Researcher: The target is the nucleoid-associated protein SAMN05421540_103162 from Psychroflexus, and the site poses a mixed problem. Its helices carry a cluster of acids (Glu58, Glu61, Asp62, Glu64, Asp68) beside the greasier Tyr69 and Leu72, and a polar loop runs through Ser35, Asn36 and Asp37. A binder has to answer negative charge, bury a small hydrophobic patch and fit against a loop, all at once.
Target sequence: MFGDMMGMMSKLKEAQQKVEETKKRLDTVTLSEQSNDGLLKVTITANREIKSLDIDDELFEDKEQLEDYLILTLNKAIQKATEVNEAEISAVAKDGMPDIPGLTS
The binder is a nanobody.
Starting binder sequence: QVQLVESGGGLVQAGGSLRLSCAASGSIFRIRRMGWYRQAPGKQRELVATISSSGSTNYADSVKGRFTISRDNAKNTVYLQMNSLKPEDTAVYYCRHTIDIGGSLSLYWGQGTQVTVSS

Structure prediction before any mutation:
């Protein structure tokens, strides 16, 4: 009983450490997203840090248009980064545990 | 593919009025912003008016109080009512729309319609 509990706690600590190591590695995983026409391009990390914006001069002609491009494209980039982040962390957390139905990202 | 077609341009005397229309056709997911731009010979293209999907409008200072933008979402059509026209309003008028396809934006331009205001 105690030996089984101590073994399980050791595996949980190892999984926690692997998760933390993965979170740090995700700082170096970059993703790109852009508007349909390519006038706005975004580079973001899998930890949702925006690294660059490439904004075509045409988008500066209408300030509210630029705002719409930014909101939609940045939110899509953040969603994409979140999906990658959750998939990577879930895969590492699941490595020492039974497969649980519905645990996907 | 989306196509924008302007109509309603022509020759008018100063002080007169014209109504421009721009109809969008093709596979359209959603038109977010509709707008009118104009370009006179030898000049840079300039924003005239825009209208959001919610009906919020913005106008260039040079046309405020004289021009009115409106939209008909059921027909995917934008209008520009131009009153008290001046020779300085002479230009090719283009519609330009911001179109949302699958949560991602593109700009589409019409081919333009000539407006000429004689003194």
């Amino acid at each position: 009983m105690f030996g089984d509990m101590m073994g399980m706690m050791s595996k949980l600590k190892e999984a926690q450490q692997k998760v933390e190591e993965t979170k740090k590695r995700l700082d170096t995983v970059t993703l790109s997203e852009q508007s349909n026409d390519g006038l706005l391009k975004v580079t973001i990390t899998a930890n949702r840090e925006i690294k660059s914006l490439d904004i075509d001069d045409e988008l500066f002609e209408d300030k509210e248009q630029l705002e719409d491009y930014l909101i939609l494209t940045l939110n899509k980039a953040i969603q994409k980064a979140t999906e990658v982040n959750e998939a990577e962390i879930s895969a590492v957390a699941k490595d020492g545990m039974p497969d649980i139905p519905g645990l996907t990202s | 593919q989306v196509q924008l077609v302007e109509s309603g341009g022509g020759l008018v005397q100063a002080g007169g009025s014209l109504r421009l229309s721009c109809a969008a056709s093709g596979s359209i997911f959603r038109i977010r912003r509709m707008g009118w731009y104009r370009q006179a010979p030898g000049k840079q293209r300039e924003l005239v008016a825009t209208i959001s999907s919610s009906g919020s409008t913005n106008y260039a200072d040079s046309v405020k109080g004289r021009f009115t933008i409106s939209r008909d979402n059921a027909k995917n059509t934008v209008y520009l009512q131009m009153n008290s026209l001046k020779p300085e309003d002479t230009a090719v008028y283009y519609c330009r729309h911001t179109i949302d396809i699958g949560g991602s934006l593109s700009l589409y331009w019409g081919q333009g319609t000539q407006v000429t205001v004689s003194s």

Modeller: In the starting model, binder Arg33, Arg45 and Arg96 face the acids, while Leu105 and Leu107 in CDR3 cover the greasy patch. Everything here, structures and rankings alike, comes from a structure prediction model's own scoring of the interface; nothing was measured in a lab.

Researcher: Take Arg32Lys + Ile101Lys + Ser104Thr first. Position 32 is in CDR1, the other two in CDR3.

Modeller: This design ranks lower than the parent, so the start remains the parent. Arg32 packs on target Leu72, Ser104 hydrogen-bonds through its side chain to the backbone of Asn36, and Ile101 has no steady contact. The variant's placement is too uncertain to read new contacts. One possible reason is that Thr104 is bulkier where Ser104 sits close to the loop, but the three swaps can't be separated.

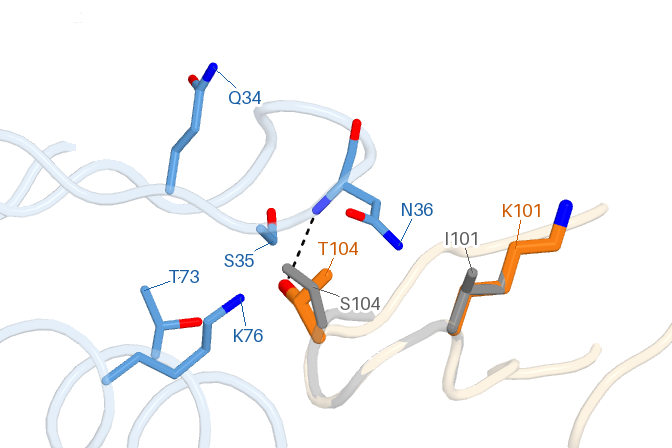
Ser104Thr and Ile101Lys near target Asn36, Thr73 and Lys76, with the old side chains gray, the new ones orange and the target's residues blue. In every panel, a dashed line is a polar contact in that particular model; a bond that most other predictions lack is treated as absent in the text.

Researcher: Next, Gly103Ala + Leu105Phe, both in CDR3. One adds a single methyl, the other trades a branched side chain for an aromatic ring.

Modeller: It underperforms the parent by a wide margin in silico, and neither swap is kept. Leu105 packs on target Asp68, Tyr69 and Leu72 and pairs backbone to backbone with Asn36 and Asp37; Gly103 only grazes Leu72 and Lys76. No trustworthy pose emerges for the variant. Both swaps add bulk, which may be what the closely packed loop can't absorb.

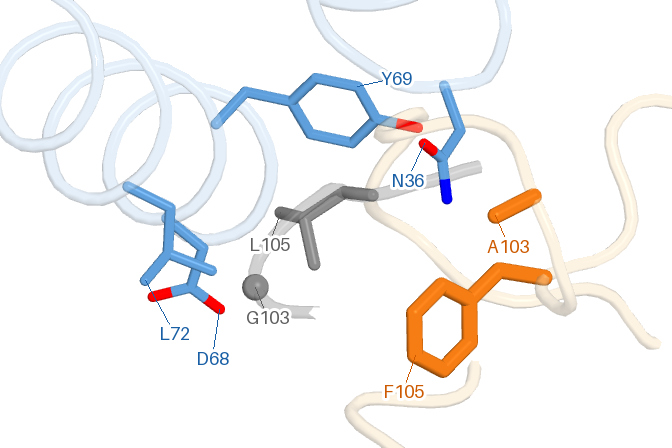
Leu105Phe and Gly103Ala, laid onto the earlier design's pose, near target Asn36, Asp68, Tyr69 and Leu72.

Researcher: What about Asp100Glu + Ile101His + Ser106Ala, again all in CDR3?

Modeller: This one is superior by the score, and all three swaps carry forward into a new parent. Asp100 had only grazed target Leu72; Glu100, longer with the same charge, packs on it. Residue 101 gains a hydrogen bond to Asn36, but through its backbone, so the imidazole itself gets no clear credit. Ala106 still packs on Asp37 and now reaches Asn36 too. The gain belongs to the set.

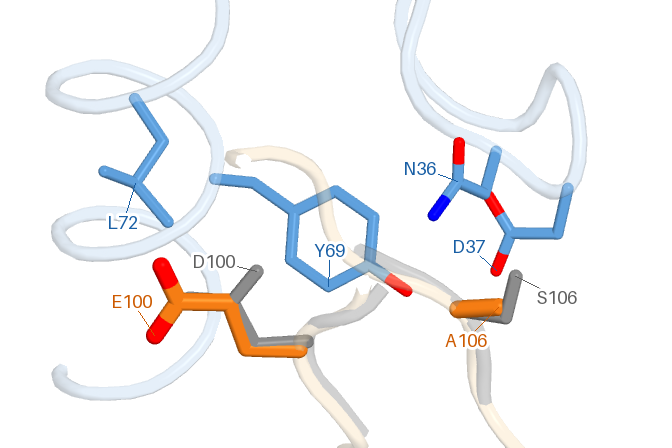
Ser106Ala and Asp100Glu near target Asn36, Asp37, Tyr69 and Leu72.

Researcher: On that parent, try Gly103Asn + Ser104Ala. One swap puts a polar side chain on a glycine, the other strips a hydroxyl.

Modeller: A large predicted loss, and the parent stands. Ser104 hydrogen-bonds to target Asn36 through both its backbone and its side chain, and alanine can't make the side-chain bond. Gly103 sits lightly by Leu72 and Lys76, where Asn adds size. The modelled pose is unreliable, so the damage can't be assigned to either swap.

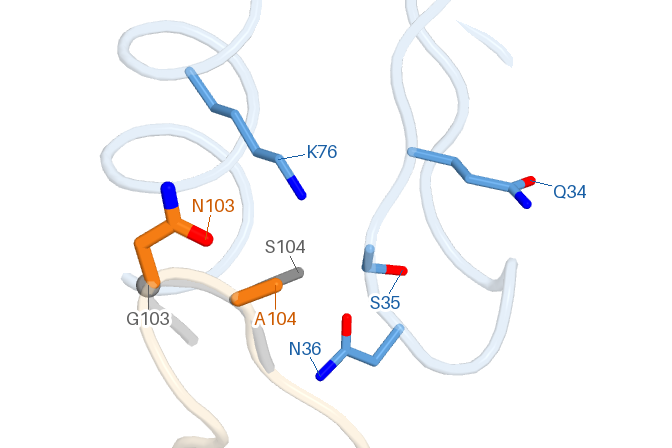
Ser104Ala and Gly103Asn near target Ser35, Asn36 and Lys76.

Researcher: Now Phe29Ser + Arg32Asn in CDR1, plus Ser54Asp in CDR2. Arg32 is giving up a positive charge near an acidic surface.

Modeller: Even so, the design outperforms the parent in silico, and all three swaps are kept. Arg32 had been only lightly touching target Asp68 and Leu72; Asn32 makes a hydrogen bond to Asp68. A short polar side chain probably suits that spot. Residues 29 and 54 have no steady contact before or after, so their share is unknown. Elsewhere, Thr98 now packs on Tyr69, while binder Tyr37 loses its contact with Glu61.

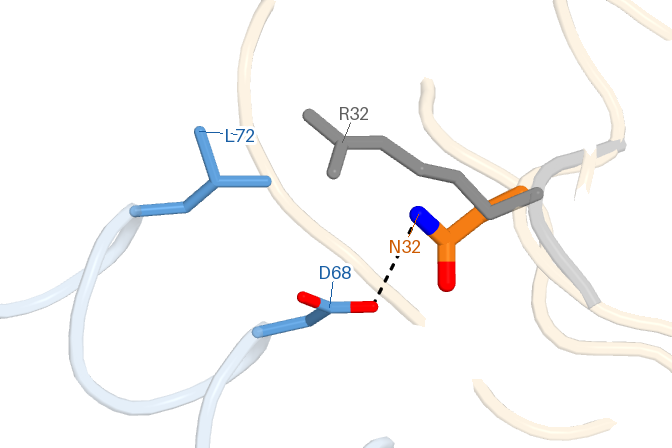
Arg32Asn near target Asp68 and Leu72.

Researcher: Ser104Ala comes back, this time with Met34Gln in CDR1: Ser104Ala + Met34Gln.

Modeller: This pair ranks higher than the parent, and both swaps carry forward. Ala104 loses the side-chain hydrogen bond to target Asn36 but keeps its own backbone bond and its packing there. Residue 34 touches nothing steadily in either version. Arg96 gains a salt bridge with Asp62, which may help, though the contacts don't show how the swaps bring it about. Losing the Ser104 hydroxyl is evidently tolerable in this setting.

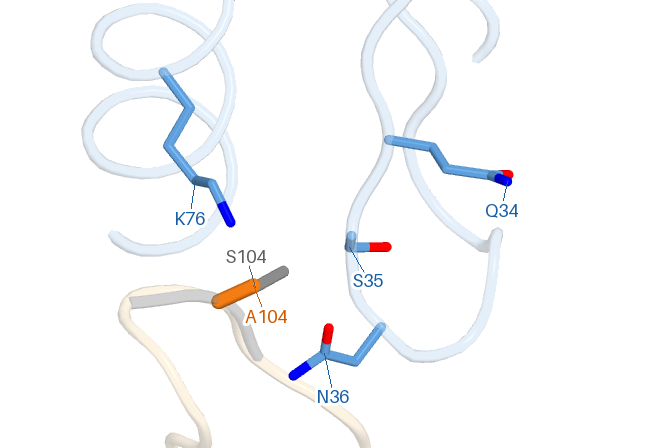
Ser104Ala near target Ser35, Asn36 and Lys76.

Researcher: With that as the parent, consider Asn32Tyr + His101Ile + Ala106Thr. Tyrosine is often a good interface residue.

Modeller: Here it comes with a large predicted loss, and the parent is unchanged. Asn32 hydrogen-bonds to target Gln65 and Asp68, while Tyr32 merely packs on Asp68. Ile101 keeps the backbone bond to Asn36, and Thr106 keeps Asp37 but drops Asn36. Arg96 also loses Asp62, and Gly102 loses its backbone bond to Lys76. Giving up Asn32's polar contacts is a plausible part of the cost.

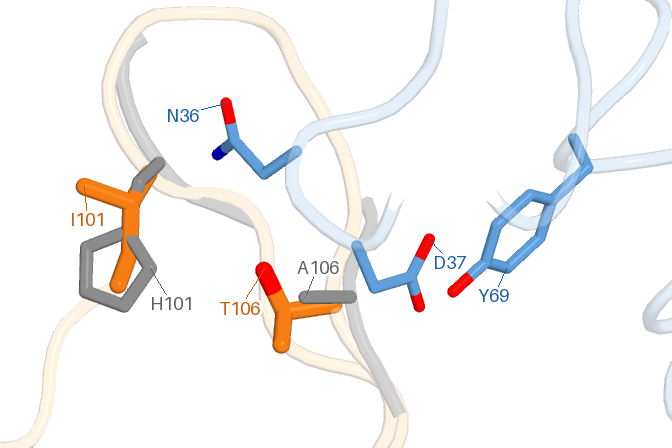
Ala106Thr and His101Ile near target Asn36, Asp37 and Tyr69.

Researcher: Then Arg96Gln + Ala106Trp + Leu107Trp, a charge removed and two large aromatics added within CDR3.

Modeller: Far inferior by the score, so none of it is kept. Arg96 makes salt bridges with target Glu61 and Asp62, which neutral Gln can't replace. Ala106 packs on Asn36 and Asp37, and Leu107 on Leu39, Gln65 and Tyr69. The variant's pose can't be trusted, but lost charge and added bulk are both reasonable suspects.

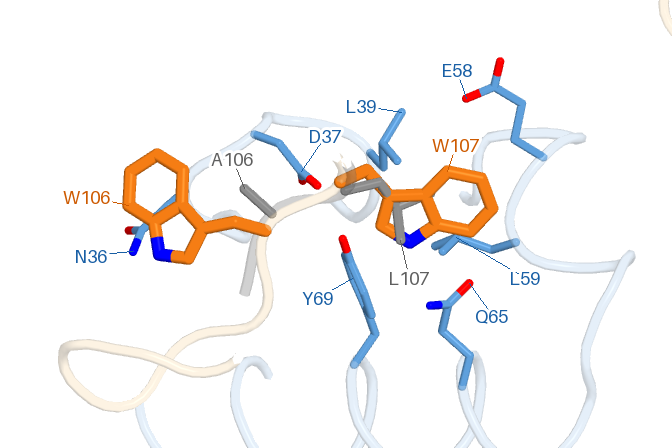
Leu107Trp and Ala106Trp near target Asn36, Asp37, Leu39, Gln65 and Tyr69.

Researcher: And three neighbours at once: Leu105Phe + Ala106Ile + Leu107Pro?

Modeller: It ranks much lower, and the parent holds. Leu105 and Leu107 together cover target Leu39, Asp68, Tyr69 and Leu72, and both also bond through their backbones, Leu107 to Asp37 and Tyr69. Proline restricts the backbone, which may disturb that stretch. With no dependable pose, the three effects stay tangled.

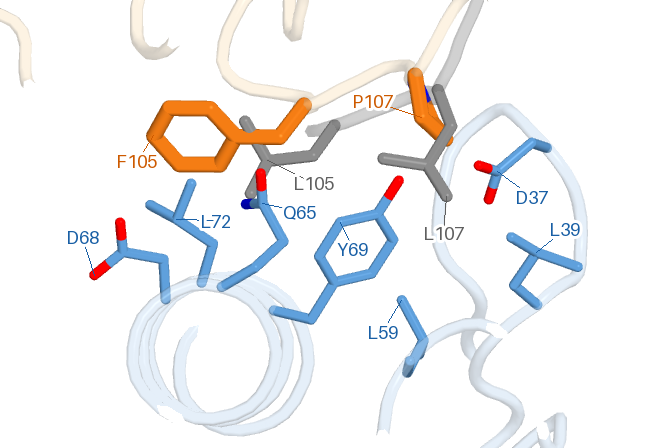
Leu105Phe and Leu107Pro, laid onto the earlier design's pose, near target Asp37, Leu39, Tyr69 and Leu72.

Researcher: A gentler change at 107, then: Gly103Glu + Ala104Ile + Leu107Ile.

Modeller: Another large predicted loss; the parent stays. Ile107 keeps its backbone bonds to target Asp37 and Tyr69 but no longer packs on Gln65. Ile104 even adds contacts with Ser35 and Lys76. Yet Arg45 loses Glu58 and Arg96 loses Asp62. Glu103 brings negative charge to an acidic site, which may contribute, though no swap is isolated.

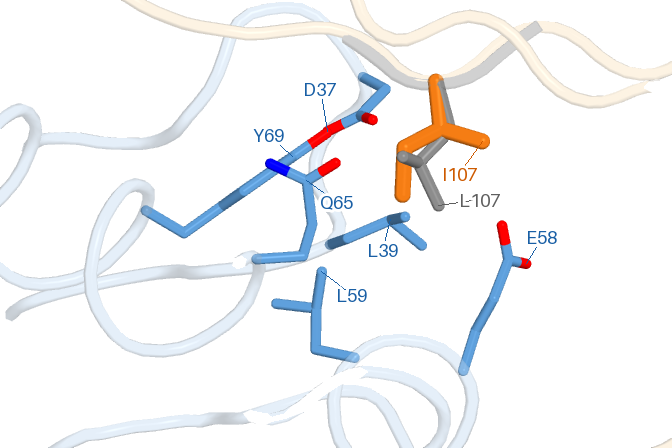
Leu107Ile near target Asp37, Leu39, Gln65 and Tyr69.

Researcher: Glu100Val + Gly103Arg reverses the charge idea at 103.

Modeller: It underperforms badly in silico, and neither swap is adopted. Glu100 and Gly103 both touch target Leu72 only lightly, and Gly103 also grazes Lys76. The variant has no clear pose. An arginine beside Lys76 risks repulsion, but the light contacts alone don't explain so large a drop.

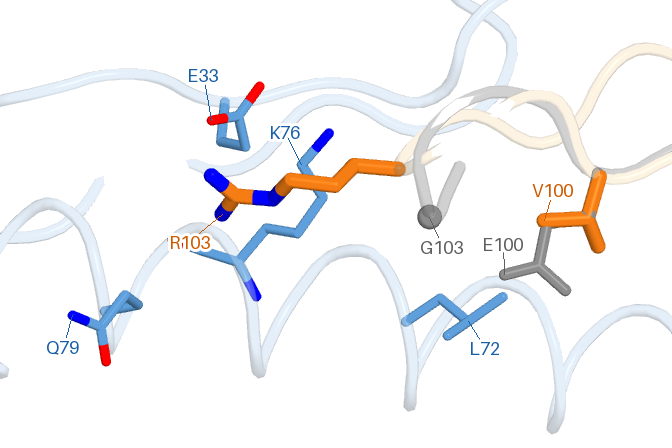
Gly103Arg and Glu100Val, laid onto the earlier design's pose, near target Glu33, Leu72, Lys76 and Gln79.

Researcher: What of Thr98Trp + Gly103Pro + Leu105Arg?

Modeller: Far lower in the ranking, with the parent retained. Thr98 hydrogen-bonds to target Gln65 and packs on Tyr69, and Leu105 packs on Asp68, Tyr69 and Leu72. The new placement is unclear. Charged, longer Arg105 probably fits poorly against the greasy patch, but the other two swaps could matter as much.

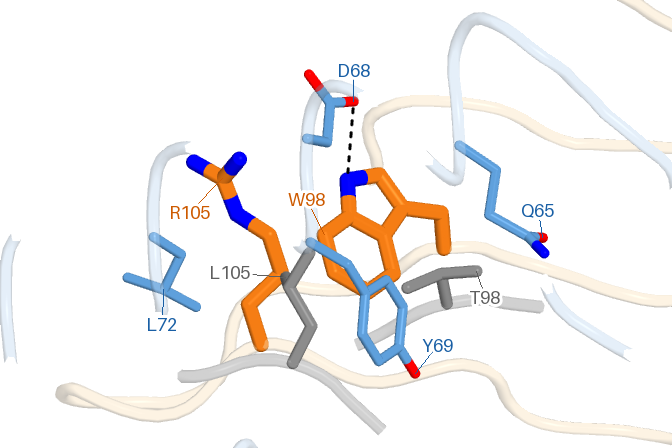
Leu105Arg and Thr98Trp near target Gln65, Asp68, Tyr69 and Leu72.

Researcher: Arg33Lys + Ala106Lys keeps the charge in CDR1 and adds one in CDR3.

Modeller: The score is essentially level with the parent, which therefore stays. Lys33 holds its salt bridges with target Asp62 and Glu64 but loses Asp68 and the packing on Glu64 and Gln65. Lys106 still packs on Asn36 and Asp37. Arg96 loses Asp62. Preserving positive charge at 33 may be what limits the harm.

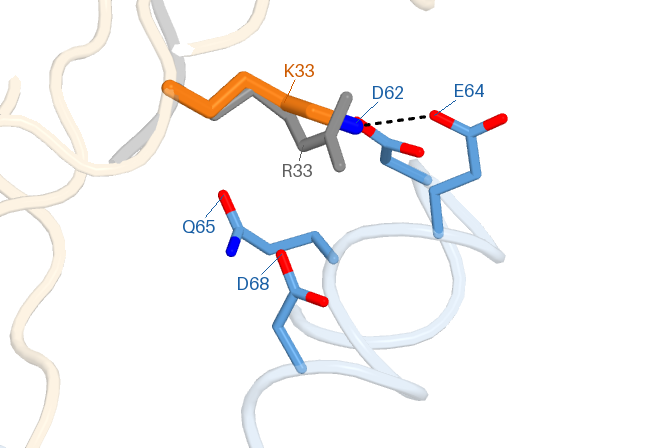
Arg33Lys near target Asp62, Glu64, Gln65 and Asp68.

Researcher: Asn32Arg + Gln34Met + Ala106Thr restores two original residues in CDR1. Does the charge at 32 pay now?

Modeller: No, the design is far inferior by the score, and the parent is kept. Arg32 does form a salt bridge with target Asp68, but Asn32's bond to Gln65 goes. Thr106 loses Asn36, Arg96 loses Asp62, and Gly102 loses Lys76. The contacts don't say which swap drives this; they do show that one added salt bridge needn't produce a gain.

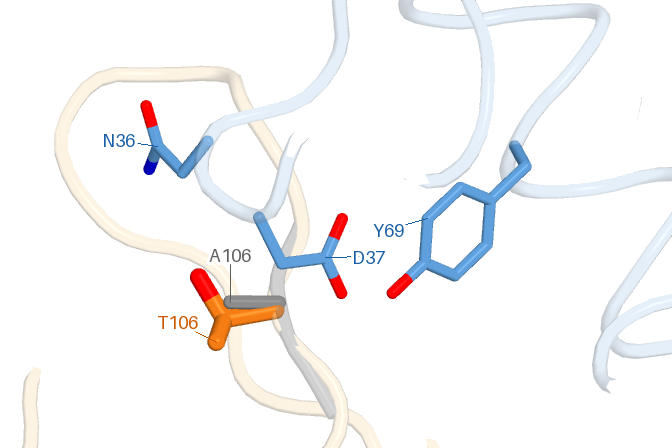
Ala106Thr near target Asn36, Asp37 and Tyr69.

Researcher: Arg33Ile + Gly102Phe + Leu107Asn?

Modeller: A steep predicted loss, and nothing carries over. Ile33 still packs on target Glu64 and Gln65 but can't make Arg33's salt bridges with Asp62, Glu64 and Asp68. Phe102 loses the backbone bond to Lys76. Asn107 trades packing for hydrogen bonds to Glu58, Gln65 and Tyr69. The whole pose shifts, and the missing charge at 33 is a likely contributor.

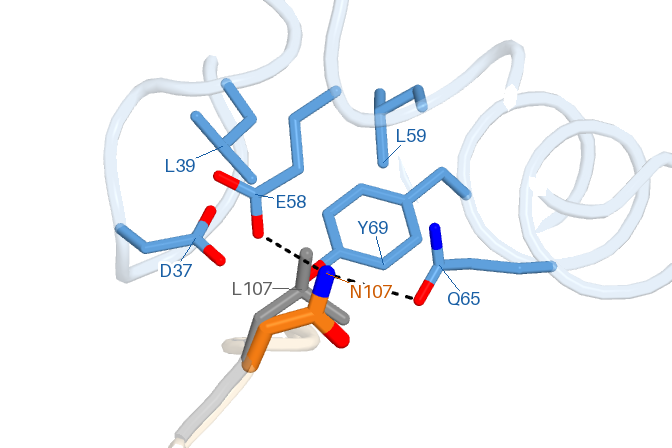
Leu107Asn near target Asp37, Leu39, Glu58, Gln65 and Tyr69.

Researcher: And Arg33Tyr + Ala106Met, an aromatic in place of that arginine?

Modeller: It ranks far below the parent, which again stands. Tyr33 packs on target Glu64, Gln65 and Asp68 and hydrogen-bonds to Asp68, but has no positive charge for the acids. Met106 loses steady contact altogether. The binder settles in a different pose, so the two effects can't be split.

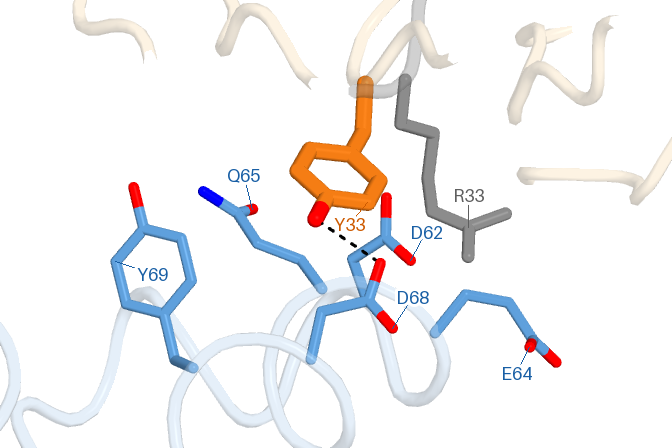
Arg33Tyr near target Asp62, Glu64, Gln65, Asp68 and Tyr69.

Researcher: Which design is best overall, then?

Modeller: The parent set by Ser104Ala + Met34Gln. It carries Phe29Ser, Arg32Asn, Met34Gln, Ser54Asp, Asp100Glu, Ile101His, Ser104Ala and Ser106Ala, and is far superior to the start by the score.
Best binder sequence: QVQLVESGGGLVQAGGSLRLSCAASGSISRINRQGWYRQAPGKQRELVATISSDGSTNYADSVKGRFTISRDNAKNTVYLQMNSLKPEDTAVYYCRHTIEHGGALALYWGQGTQVTVSS

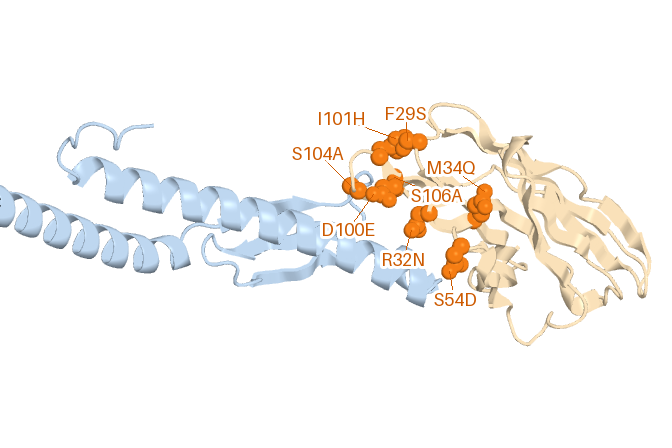
The whole final complex, target pale blue and binder pale orange, with the side chains that differ from the start as orange spheres.

Researcher: So what does this target want from a binder?

Modeller: The predictions favor positive charge against the acids: Arg33, Arg45 and Arg96. Lys33 is roughly tolerated alongside Lys106, while designs with Ile or Tyr at 33, or Gln at 96, fall far behind. At 32, they favor short, polar Asn over Arg or Tyr. Leu105 and Leu107 carry the greasy contacts, and every design that replaces either one drops sharply, always with other swaps present. Keep Gly103: Ala, Asn, Glu, Arg and Pro all appear in designs that lose heavily, though never alone. Small Ala suits 104 and 106 against the Asn36 loop; Lys106 is tolerated, but designs with Thr, Ile, Trp or Met there do poorly. Above all, avoid bulk in the CDR3 tip and loss of charge facing the acids. Whether any of these designs really binds remains unknown.